# Reshaping a minibinder against EngB, substitution by substitution

A polar protein surface is hard to grip, because water already satisfies its exposed groups and a binder must replace each displaced water with an equally good partner. The site considered here, on the probable GTP-binding protein EngB from Actinomycetota, posed that problem with a stretch of helices and loops rich in acidic side chains.

Target sequence: MEFVISATNVDQLPESKAEIALVGRSNVGKSSLLNAVCNRKNLARVSNTPGRTQLINLFQTVSGGTVVDLPGYGYAAVAGKLKRGWEKMIVGYLNEREELDLILVLVDGVIGPTDLDLMMLEQLRASEVDFQIIATKHDKVKPSQRDTRKRDLAKNCEVDPTEVVWTSTSTNEGIEKVRSIINRVLK

Starting minibinder, 69 residues: MEELTLDQAKKLARRAARHLKKALDSGEASEAEVEKRLNQVLHLHEYAQKNFSEEEYQEVVEIARETLQ

Folding the sequences together gives this model.
């Protein structure tokens, strides 16, 4: 998988036959998940390069499909100016990127969905974008609490519990499932 | 919900139809299922964007139908 472009808006992105995007609150584990799924240490480094953390980063796979790393929305929620810039970029992407087939929405499995996560899900439903919820940090949820946490997270996200993929990059829980989803979308 | 421009509505309709066409062509969905889902998508666009004239809405419908073919 190769880096192609960092963009400030959807109009700058090249055409693609199939595309999957990743989004989530800052520090939800998006970079770790991307590295684990791709078996490459350096992909998160491109997205974390100064000047690129708040941009749309597009990568091309060997199959010719694209993977898009969307900027984390923790930064956008801190200031009104940054919020408007982030909203323009992301909402424009969601409403205009015809190549987008699926978005992976990463939610912290310990905390559950934040208000920003719920706002993102509302936007995805309004834009009629297919999404897959990825609950991260499965290993940090106590075994005795996992069944309850799975039900609560799914309820708060308004999805069936079977529609949530739980992951841990520490234990590799769910990583192969995410890889299978990406490969199916991008084939 | 943010208001959609006509161009954005057309792009979203084309995207939805393309996904449905992939499901139809792969055998993952029947013609009846695709038709039902497409009508749901177009109905949601009508509700979400009340500024469209009937002619403009028919442009969105036509793009979705053309993309399915």
């Amino acid at each position: 998988m190769e880096f192609v472009i960092s963009a400030t808006n959807v109009d700058q992105l090249p055409e693609s036959k199939a595309e999957i995007a990743l989004v989530g609150r800052s520090n939800v584990g998006k970079s770790s998940l991307l590295n684990a799924v791709c078996n490459r240490k350096n992909l998160a480094r491109v997205s974390n390069t100064p000047g690129r953390t708040q941009l749309i980063n597009l990568f091309q796979t060997v199959s010719g499909g694209t993977v898009v790393d969307l900027p984390g929305y923790g930064y956008a929620a801190v200031a009104g100016k940054l919020k408007r810039g982030w909203e323009k970029m992301i909402v424009g992407y969601l409403n205009e990127r015809e190549e987008l087939d699926l978005i992976l929405v990463l939610v912290d499995g310990v905390i559950g969905p934040t208000d920003l996560d719920l706002m993102m899900l509302e936007q995805l439903r309004a834009s009629e974008v297919d999404f897959q919820i990825i609950a991260t940090k499965h290993d940090k949820v106590k075994p005795s609490q996992r069944d309850t946490r799975k039900r609560d997270l799914a309820k708060n996200c308004e999805v069936d519990p079977t529609e949530v993929v739980w992951t841990s990059t520490s234990t590799n829980e769910g990583i192969e499932k995410v890889r299978s989803i990406i490969n199916r979308v991008l084939k | 919900m943010e208001e959609l421009t006509l161009d954005q509505a057309k792009k979203l309709a084309r995207r939805a139809a393309r996904h449905l066409k992939k499901a139809l062509d792969s055998g993952e969905a029947s013609e009846a299922e695709v038709e039902k889902r497409l009508n749901q998508v177009l109905h949601l666009h009508e509700y979400a964007q009340k500024n469209f004239s009937e002619e403009e809405y028919q442009e969105v419908v036509e793009i979705a139908r053309e993309t399915l073919q």

Every structure and every effect on binding described here was computed, not measured. Each round applied substitutions to the incumbent, the best binder so far, and was judged against it. The first incumbent was the starting design, which could not be placed on the target with confidence.

## Round 1: R15F

R15F exchanged a charged side chain in the binder's first helix for an aromatic ring. Without a reliable pose, R15 had no known partners. Predicted affinity decreased, and the starting design stayed. The variant's placement was also uncertain, so contacts could not explain the result.

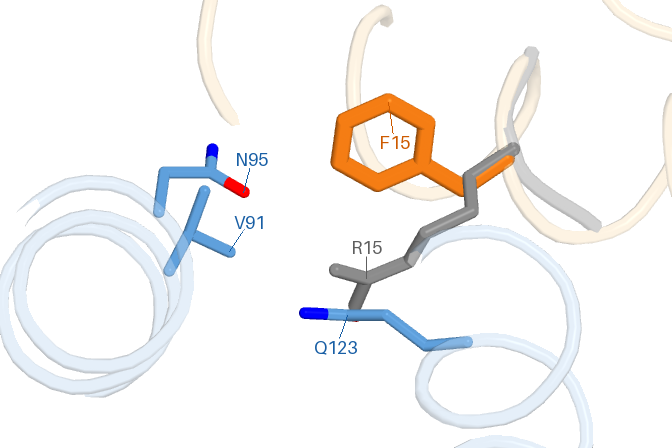
R15F near target V91, N95 and Q123, with the old binder laid onto the new pose, the old side chain gray, the new one orange and target residues blue. In every panel, a dashed line is a polar contact in that particular model; the text goes by what most predictions agree on, which may be fewer bonds.

## Round 2: L12Q/Q40R

L12Q made a position in helix 1 polar, and Q40R added a positive charge to helix 2. Neither old residue had assignable contacts. Predicted affinity increased greatly, and the variant became the incumbent.

A defined interface appeared. Q12 lay against target N95 and hydrogen-bonded to both its side chain and backbone, while R40 rested on target E128 and formed a salt bridge with D130. Both suited the polar surface, but this round could not divide the credit.

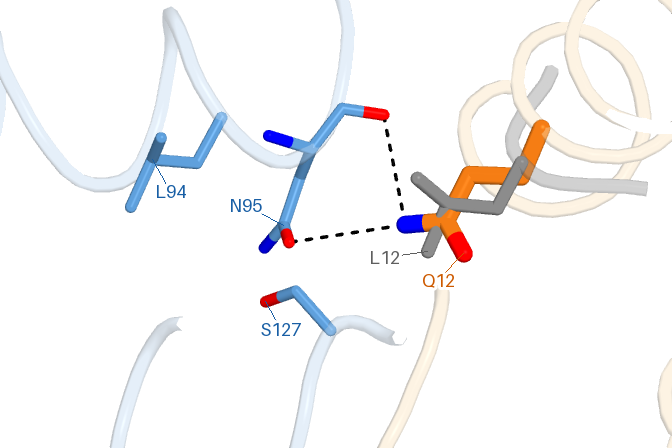
L12Q with target L94, N95 and S127.

## Round 3: M1P/R40K

M1P changed the binder's first residue, which grazed target A126 and E128. R40K replaced the arginine that met target E128 and D130. The pair came out behind in the prediction and was dropped.

K40 kept the D130 salt bridge and bonded to the E128 backbone, but no longer lay against that residue. P1 brushed only target A126, and binder E2 lost its hydrogen bond to target Q123. Binder R15 and R18 gained bonds to the target backbone at S127 and K17, respectively, evidently without compensating. Either substitution could have caused the decline.

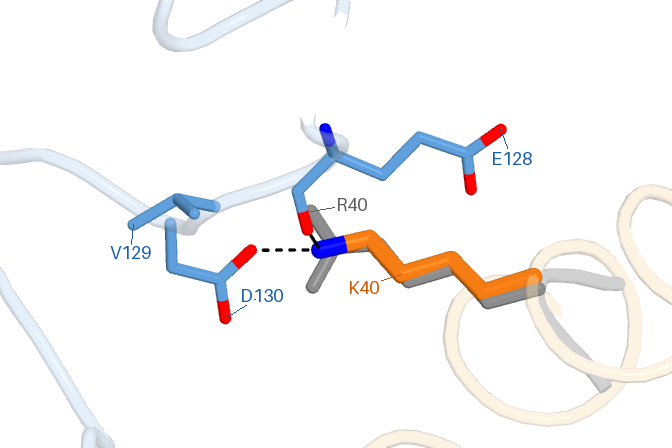
R40K with target E128, V129 and D130.

## Round 4: R18L/R40I

R18L/R40I made two charged positions hydrophobic. In helix 1, R18 had bonded to the backbone of target E98 and E99, leaned on E99 and paired with D101; R40 had engaged target E128 and D130. Predicted affinity fell sharply, leaving the incumbent in place.

L18 made no lasting contact, and I40 only rested against target E128. Aliphatic side chains cannot pair with carboxylates or donate hydrogen bonds, which probably explained the combined loss.

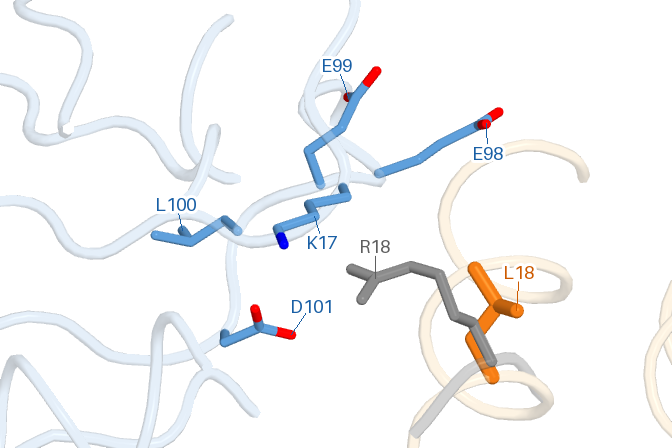
R18L with target K17, E98, E99, L100 and D101.

## Round 5: Q12L/T67I

Q12L restored the original leucine in place of the glutamine bonded to target N95. T67I changed a helix 3 residue with no persistent target contact. The variant came out far behind in the prediction and was discarded.

The binder again lacked a reliable pose. Loss of hydrogen bonding at position 12 was the likelier cause, although T67I was not tested alone.

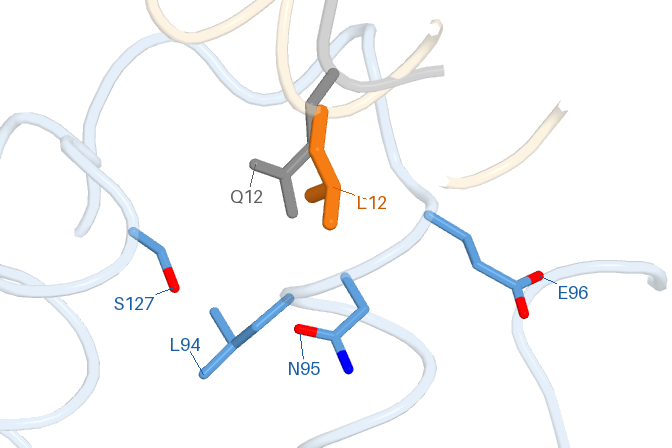
Q12L with target L94, N95, E96 and S127.

## Round 6: R18K

R18K kept the charge of the residue that engaged target E98, E99 and D101. Predicted affinity was essentially unchanged, and the incumbent retained R18.

K18 preserved the D101 salt bridge and the bond to the E98 backbone. The contacts with target E99 disappeared, as did a bond from binder H19 to the backbone of target L100. Those seemed dispensable as long as a long, positive side chain reached D101.

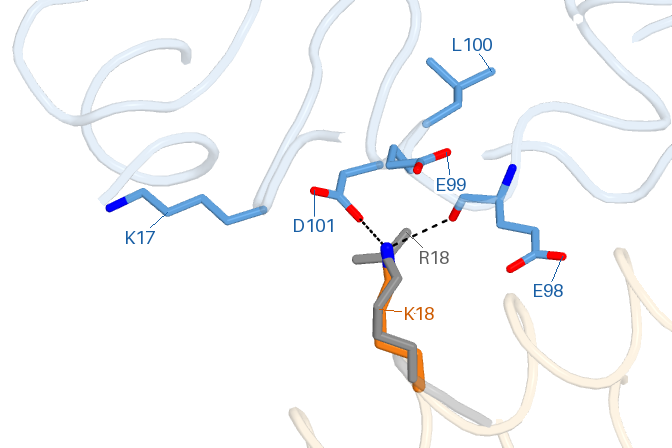
R18K with target K17, E98, E99, L100 and D101.

## Round 7: K36M/Y57H

K36M replaced a helix 2 lysine that formed a salt bridge with target D130. Y57H altered a helix 3 residue with no regular target contact. This pair came out ahead in the prediction, and both substitutions were carried forward.

M36 only skimmed target D130, and H57 made no stable contact, so the contacts did not explain the gain. Binder R40 already paired with D130, perhaps making the lysine redundant, but an indirect effect of H57 was also possible.

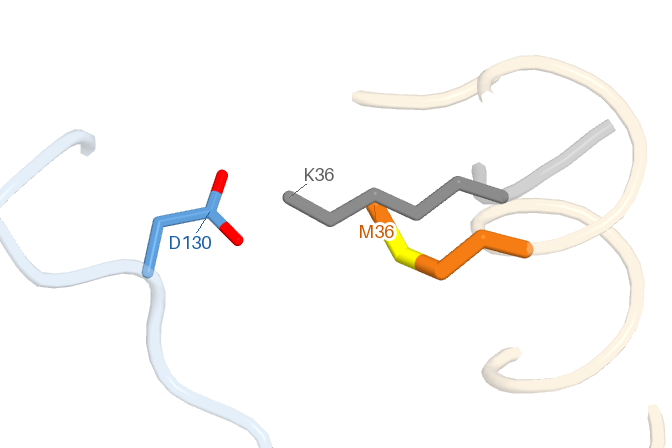
K36M with target D130.

## Round 8: M36A

M36A shortened the methionine at the edge of target D130 to a methyl group. Predicted affinity decreased steeply, so M36 stayed.

A36 no longer reached the target consistently, and binder R40 lost a hydrogen bond that it made to the E128 backbone in the incumbent. A long side chain at position 36 may have helped hold R40 in place. A residue with little direct contact can still matter to its neighbors.

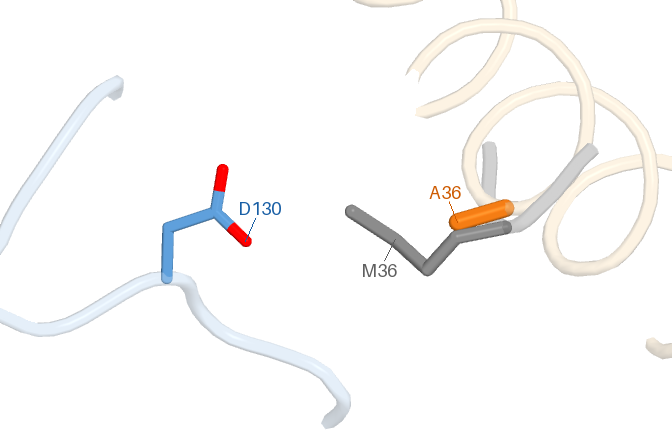
M36A with target D130.

## Round 9: K11P

K11P put proline into helix 1, where lysine had lain against target E96 and E98 and formed a salt bridge with E96. The prediction placed the variant behind the incumbent, and it was set aside.

P11 touched only target E96, and binder Q8 lost its hydrogen bond to that residue. Proline lacks the backbone NH used in helical hydrogen bonding, so local distortion was a plausible cause.

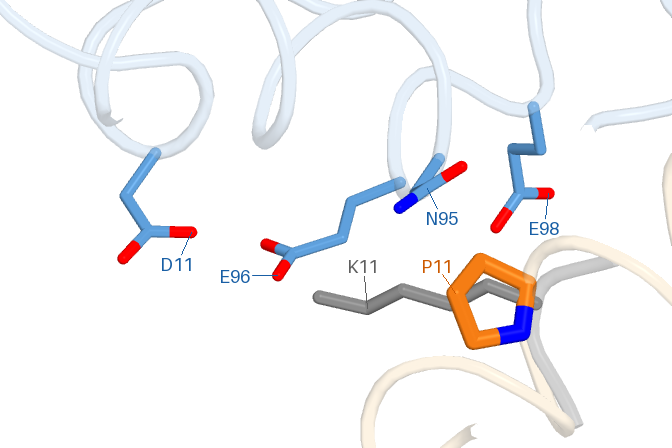
K11P with target D11, N95, E96 and E98.

## Round 10: L4F/K11Q

L4F enlarged a residue in the binder's N-terminal loop that lightly touched target N95. K11Q neutralized the lysine beside target E96 and E98. A large decrease in predicted affinity followed, and neither was kept.

F4 sat more fully against target N95, and Q11 still touched both glutamates, without the salt bridge. Binder Q12 lost a hydrogen bond to N95. The ring may have disturbed that polar contact, though the two effects could not be separated.

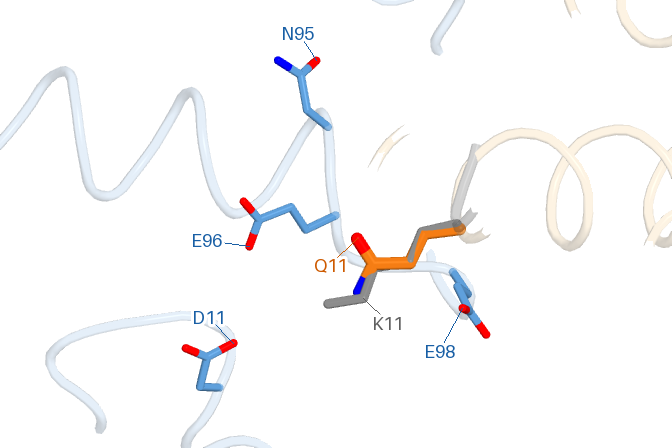
K11Q with target D11, N95, E96 and E98.

## Round 11: Q12R

Q12R substituted a longer, charged side chain for the glutamine bonded to target N95. Predicted affinity increased, making this variant the new incumbent.

R12 still lay against target N95 and hydrogen-bonded to it, though no longer to its backbone. It also reached across to touch target S127, bond to that residue's backbone and form a salt bridge with E128. Linking the two segments of the site apparently outweighed the losses, which included the bond from binder H19 to the target L100 backbone.

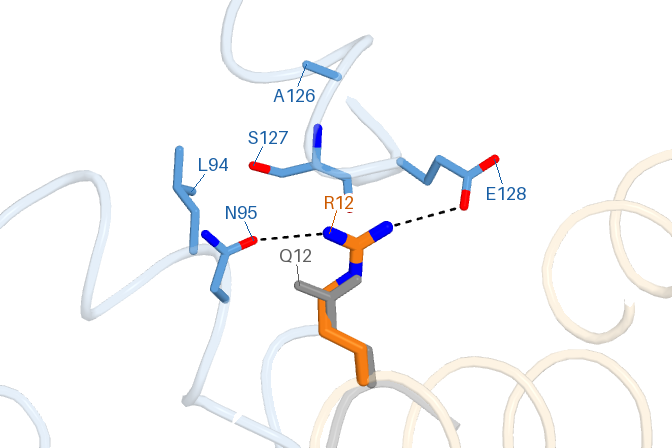
Q12R with target L94, N95, A126, S127 and E128.

## Round 12: K11N/R15K

K11N/R15K changed two residues in helix 1. In this incumbent, K11 rested against target E96 and E98 without a salt bridge, while R15 bonded to the backbone of target L94 and R97 and touched E98. The variant finished well behind in the prediction and was not adopted.

N11 only grazed target N95, E96 and E98, and binder L4 lost its packing against N95. K15 still touched E98, but its backbone bond went to target L100. Arginine's broad guanidinium group can span carbonyls in ways that lysine's amine cannot, which may account for part of the loss.

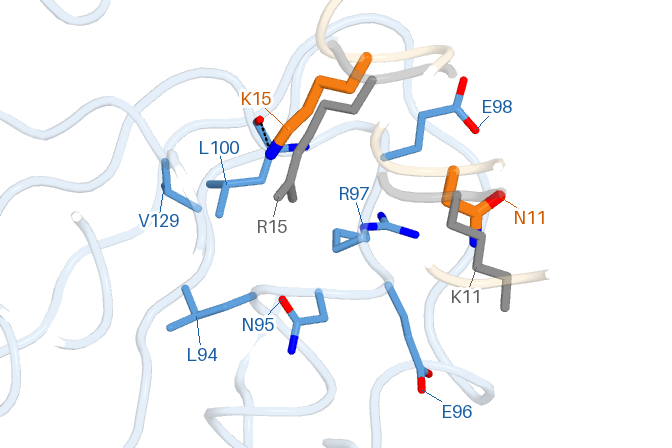
K11N/R15K with target L94, N95, E96, R97, E98, L100 and V129.

## Round 13: R12F/R15A

R12F replaced the arginine linking target N95 to S127 and E128, and R15A truncated the one bonded to the target backbone at L94 and R97. Predicted affinity dropped heavily, and both arginines stayed.

The variant could not be positioned with confidence. Neither new side chain could donate a hydrogen bond, so the pair had probably removed the core of the interface.

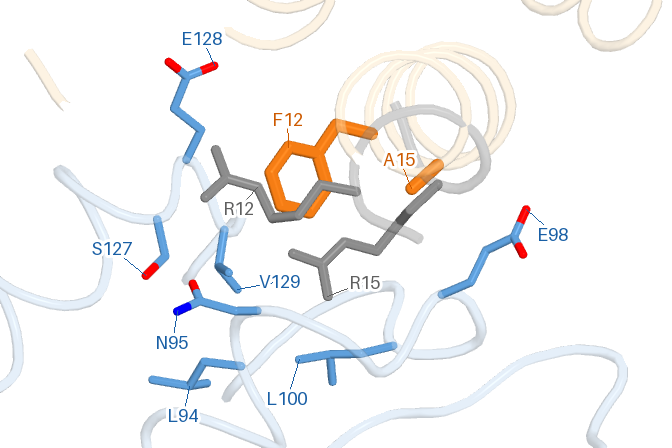
R12F/R15A with target L94, N95, E98, L100, S127, E128 and V129.

## Round 14: K11A

K11A trimmed the lysine lying against target E96 and E98. The variant came out level in the prediction, and K11 was retained.

A11 still touched both glutamates, suggesting that neither charge nor length was essential here. Alanine favors helices more than proline or asparagine does, which may have helped. The result also cast suspicion on the accompanying substitutions in rounds 10 and 12.

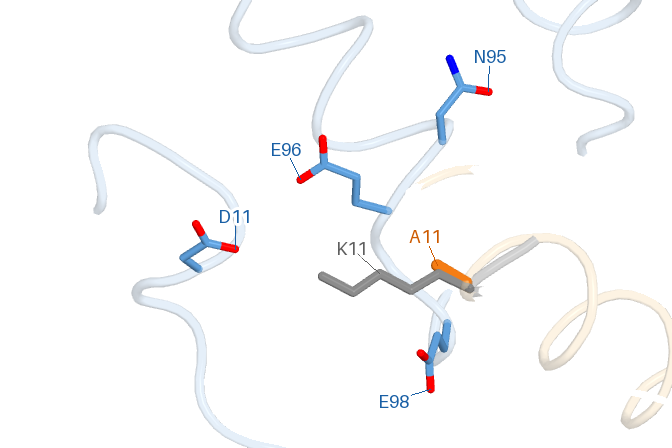
K11A with target D11, N95, E96 and E98.

## Round 15: L4R

L4R introduced a charge where leucine now nestled against target N95. Predicted affinity decreased, so the leucine remained.

R4 left N95 and merely brushed target A126, while binder E2 lost its bond to target Q123. New contacts from binder K11, R15 and R18 to target E96, S127 and E99, respectively, did not make up for this. Leucine probably seated the N-terminal loop better.

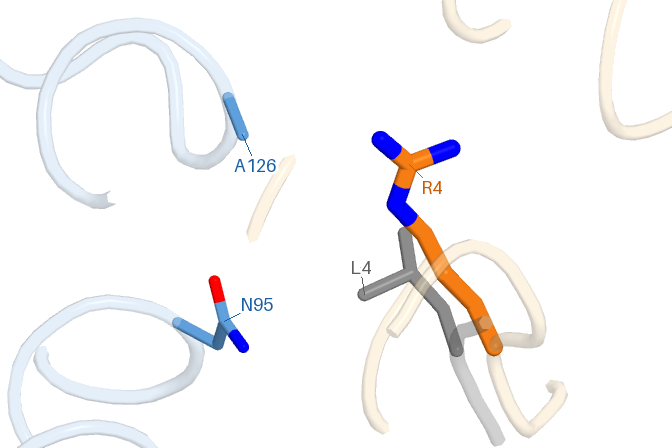
L4R with target N95 and A126.

## Round 16: L4F/K11Q

L4F/K11Q was applied to the incumbent carrying R12, in which L4 contacted target N95 and K11 contacted E96 and E98. The pair came out far behind in the prediction and was again dropped.

This time F4 made only marginal contact with target N95, while Q11 kept both neighbors. Since position 11 had tolerated alanine, a poor fit of the ring seemed likelier, but glutamine was never tested alone.

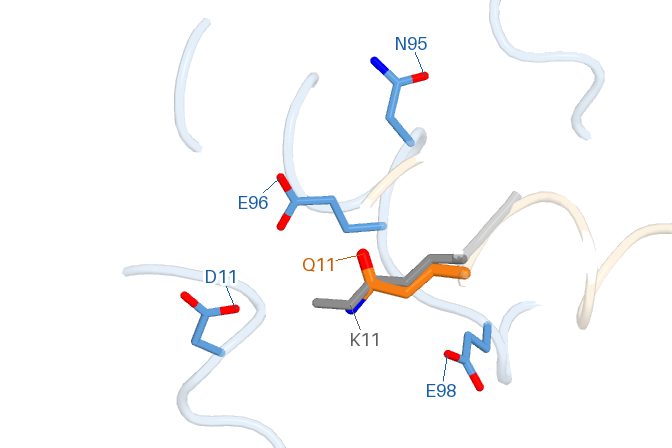
K11Q with target D11, N95, E96 and E98.

## Round 17: E3K/Q49L

E3K reversed a charge in the N-terminal loop, and Q49L made a helix 2 position hydrophobic. Neither old residue touched the target consistently. Predicted affinity held about steady, and the incumbent stood.

K3 and L49 also stayed off the interface. Added positive charge without a partner seemed to offer little.

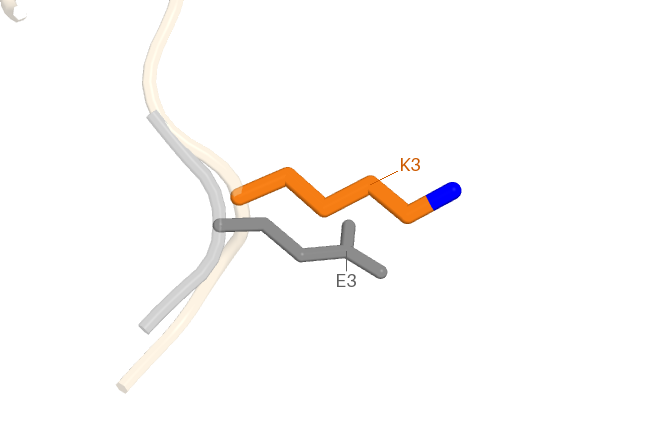
E3K, with no target residue close enough to be drawn.

## Round 18: H43R

H43R replaced a helix 2 histidine that hydrogen-bonded to target E128. The prediction showed no clear difference, so H43 was kept.

R43 formed a salt bridge with the same glutamate. Binder R12 already paired with E128, which may have left little for another charge to gain.

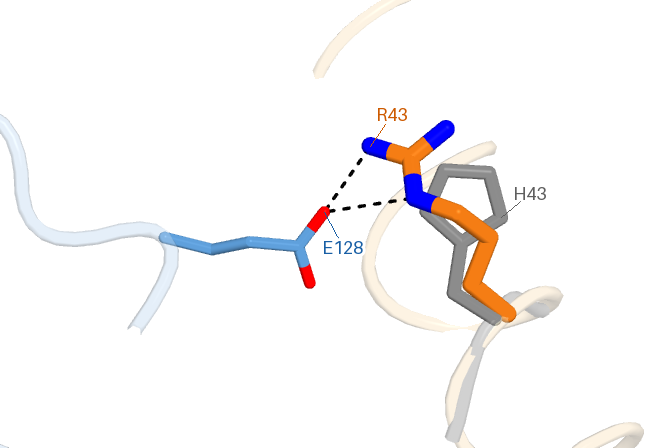
H43R with target E128.

## The resulting design

The best design was the incumbent from round 11, carrying L12R/K36M/Q40R/Y57H relative to the start. It came out far ahead of the starting design in the prediction and had a confidently modelled interface.

Final sequence: MEELTLDQAKKRARRAARHLKKALDSGEASEAEVEMRLNRVLHLHEYAQKNFSEEEHQEVVEIARETLQ

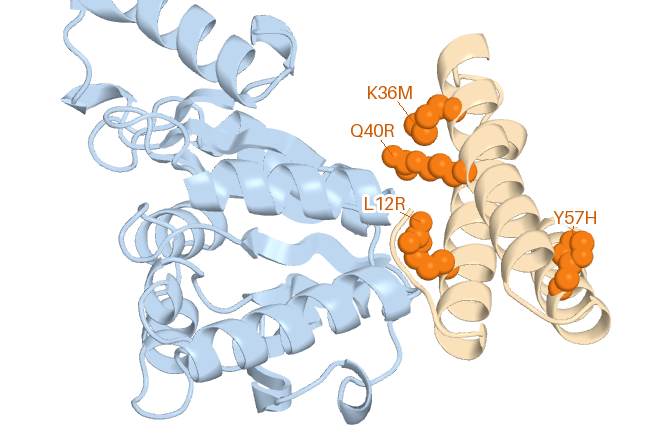
The final complex, with the target pale blue, the binder pale orange and the side chains that differ from the start as orange spheres.

## What this target wants from a binder

The predictions favored long, positive hydrogen-bond donors placed within reach of the target's carboxylates and backbone carbonyls. In helix 1, arginine was best at position 12, linking target N95 with S127 and E128. R15 held the target backbone at L94 and R97, and position 18 accepted arginine or lysine opposite target D101. In helix 2, R40 engaged target E128 and D130, although replacements at this position were only tested in pairs.

Around this core, the predictions favored leucine at binder position 4 and methionine over alanine at 36, while 11 tolerated alanine and 43 tolerated arginine. Binder E2, Q8, R14, H19 and R37 supplied further polar contacts but were never varied.

The modelled results argued against hydrophobic replacements at binder positions 12, 15, 18 and 40, proline at 11, and arginine or probably phenylalanine at 4. Extra positive charge brought no predicted benefit where it lacked a partner or duplicated an existing one.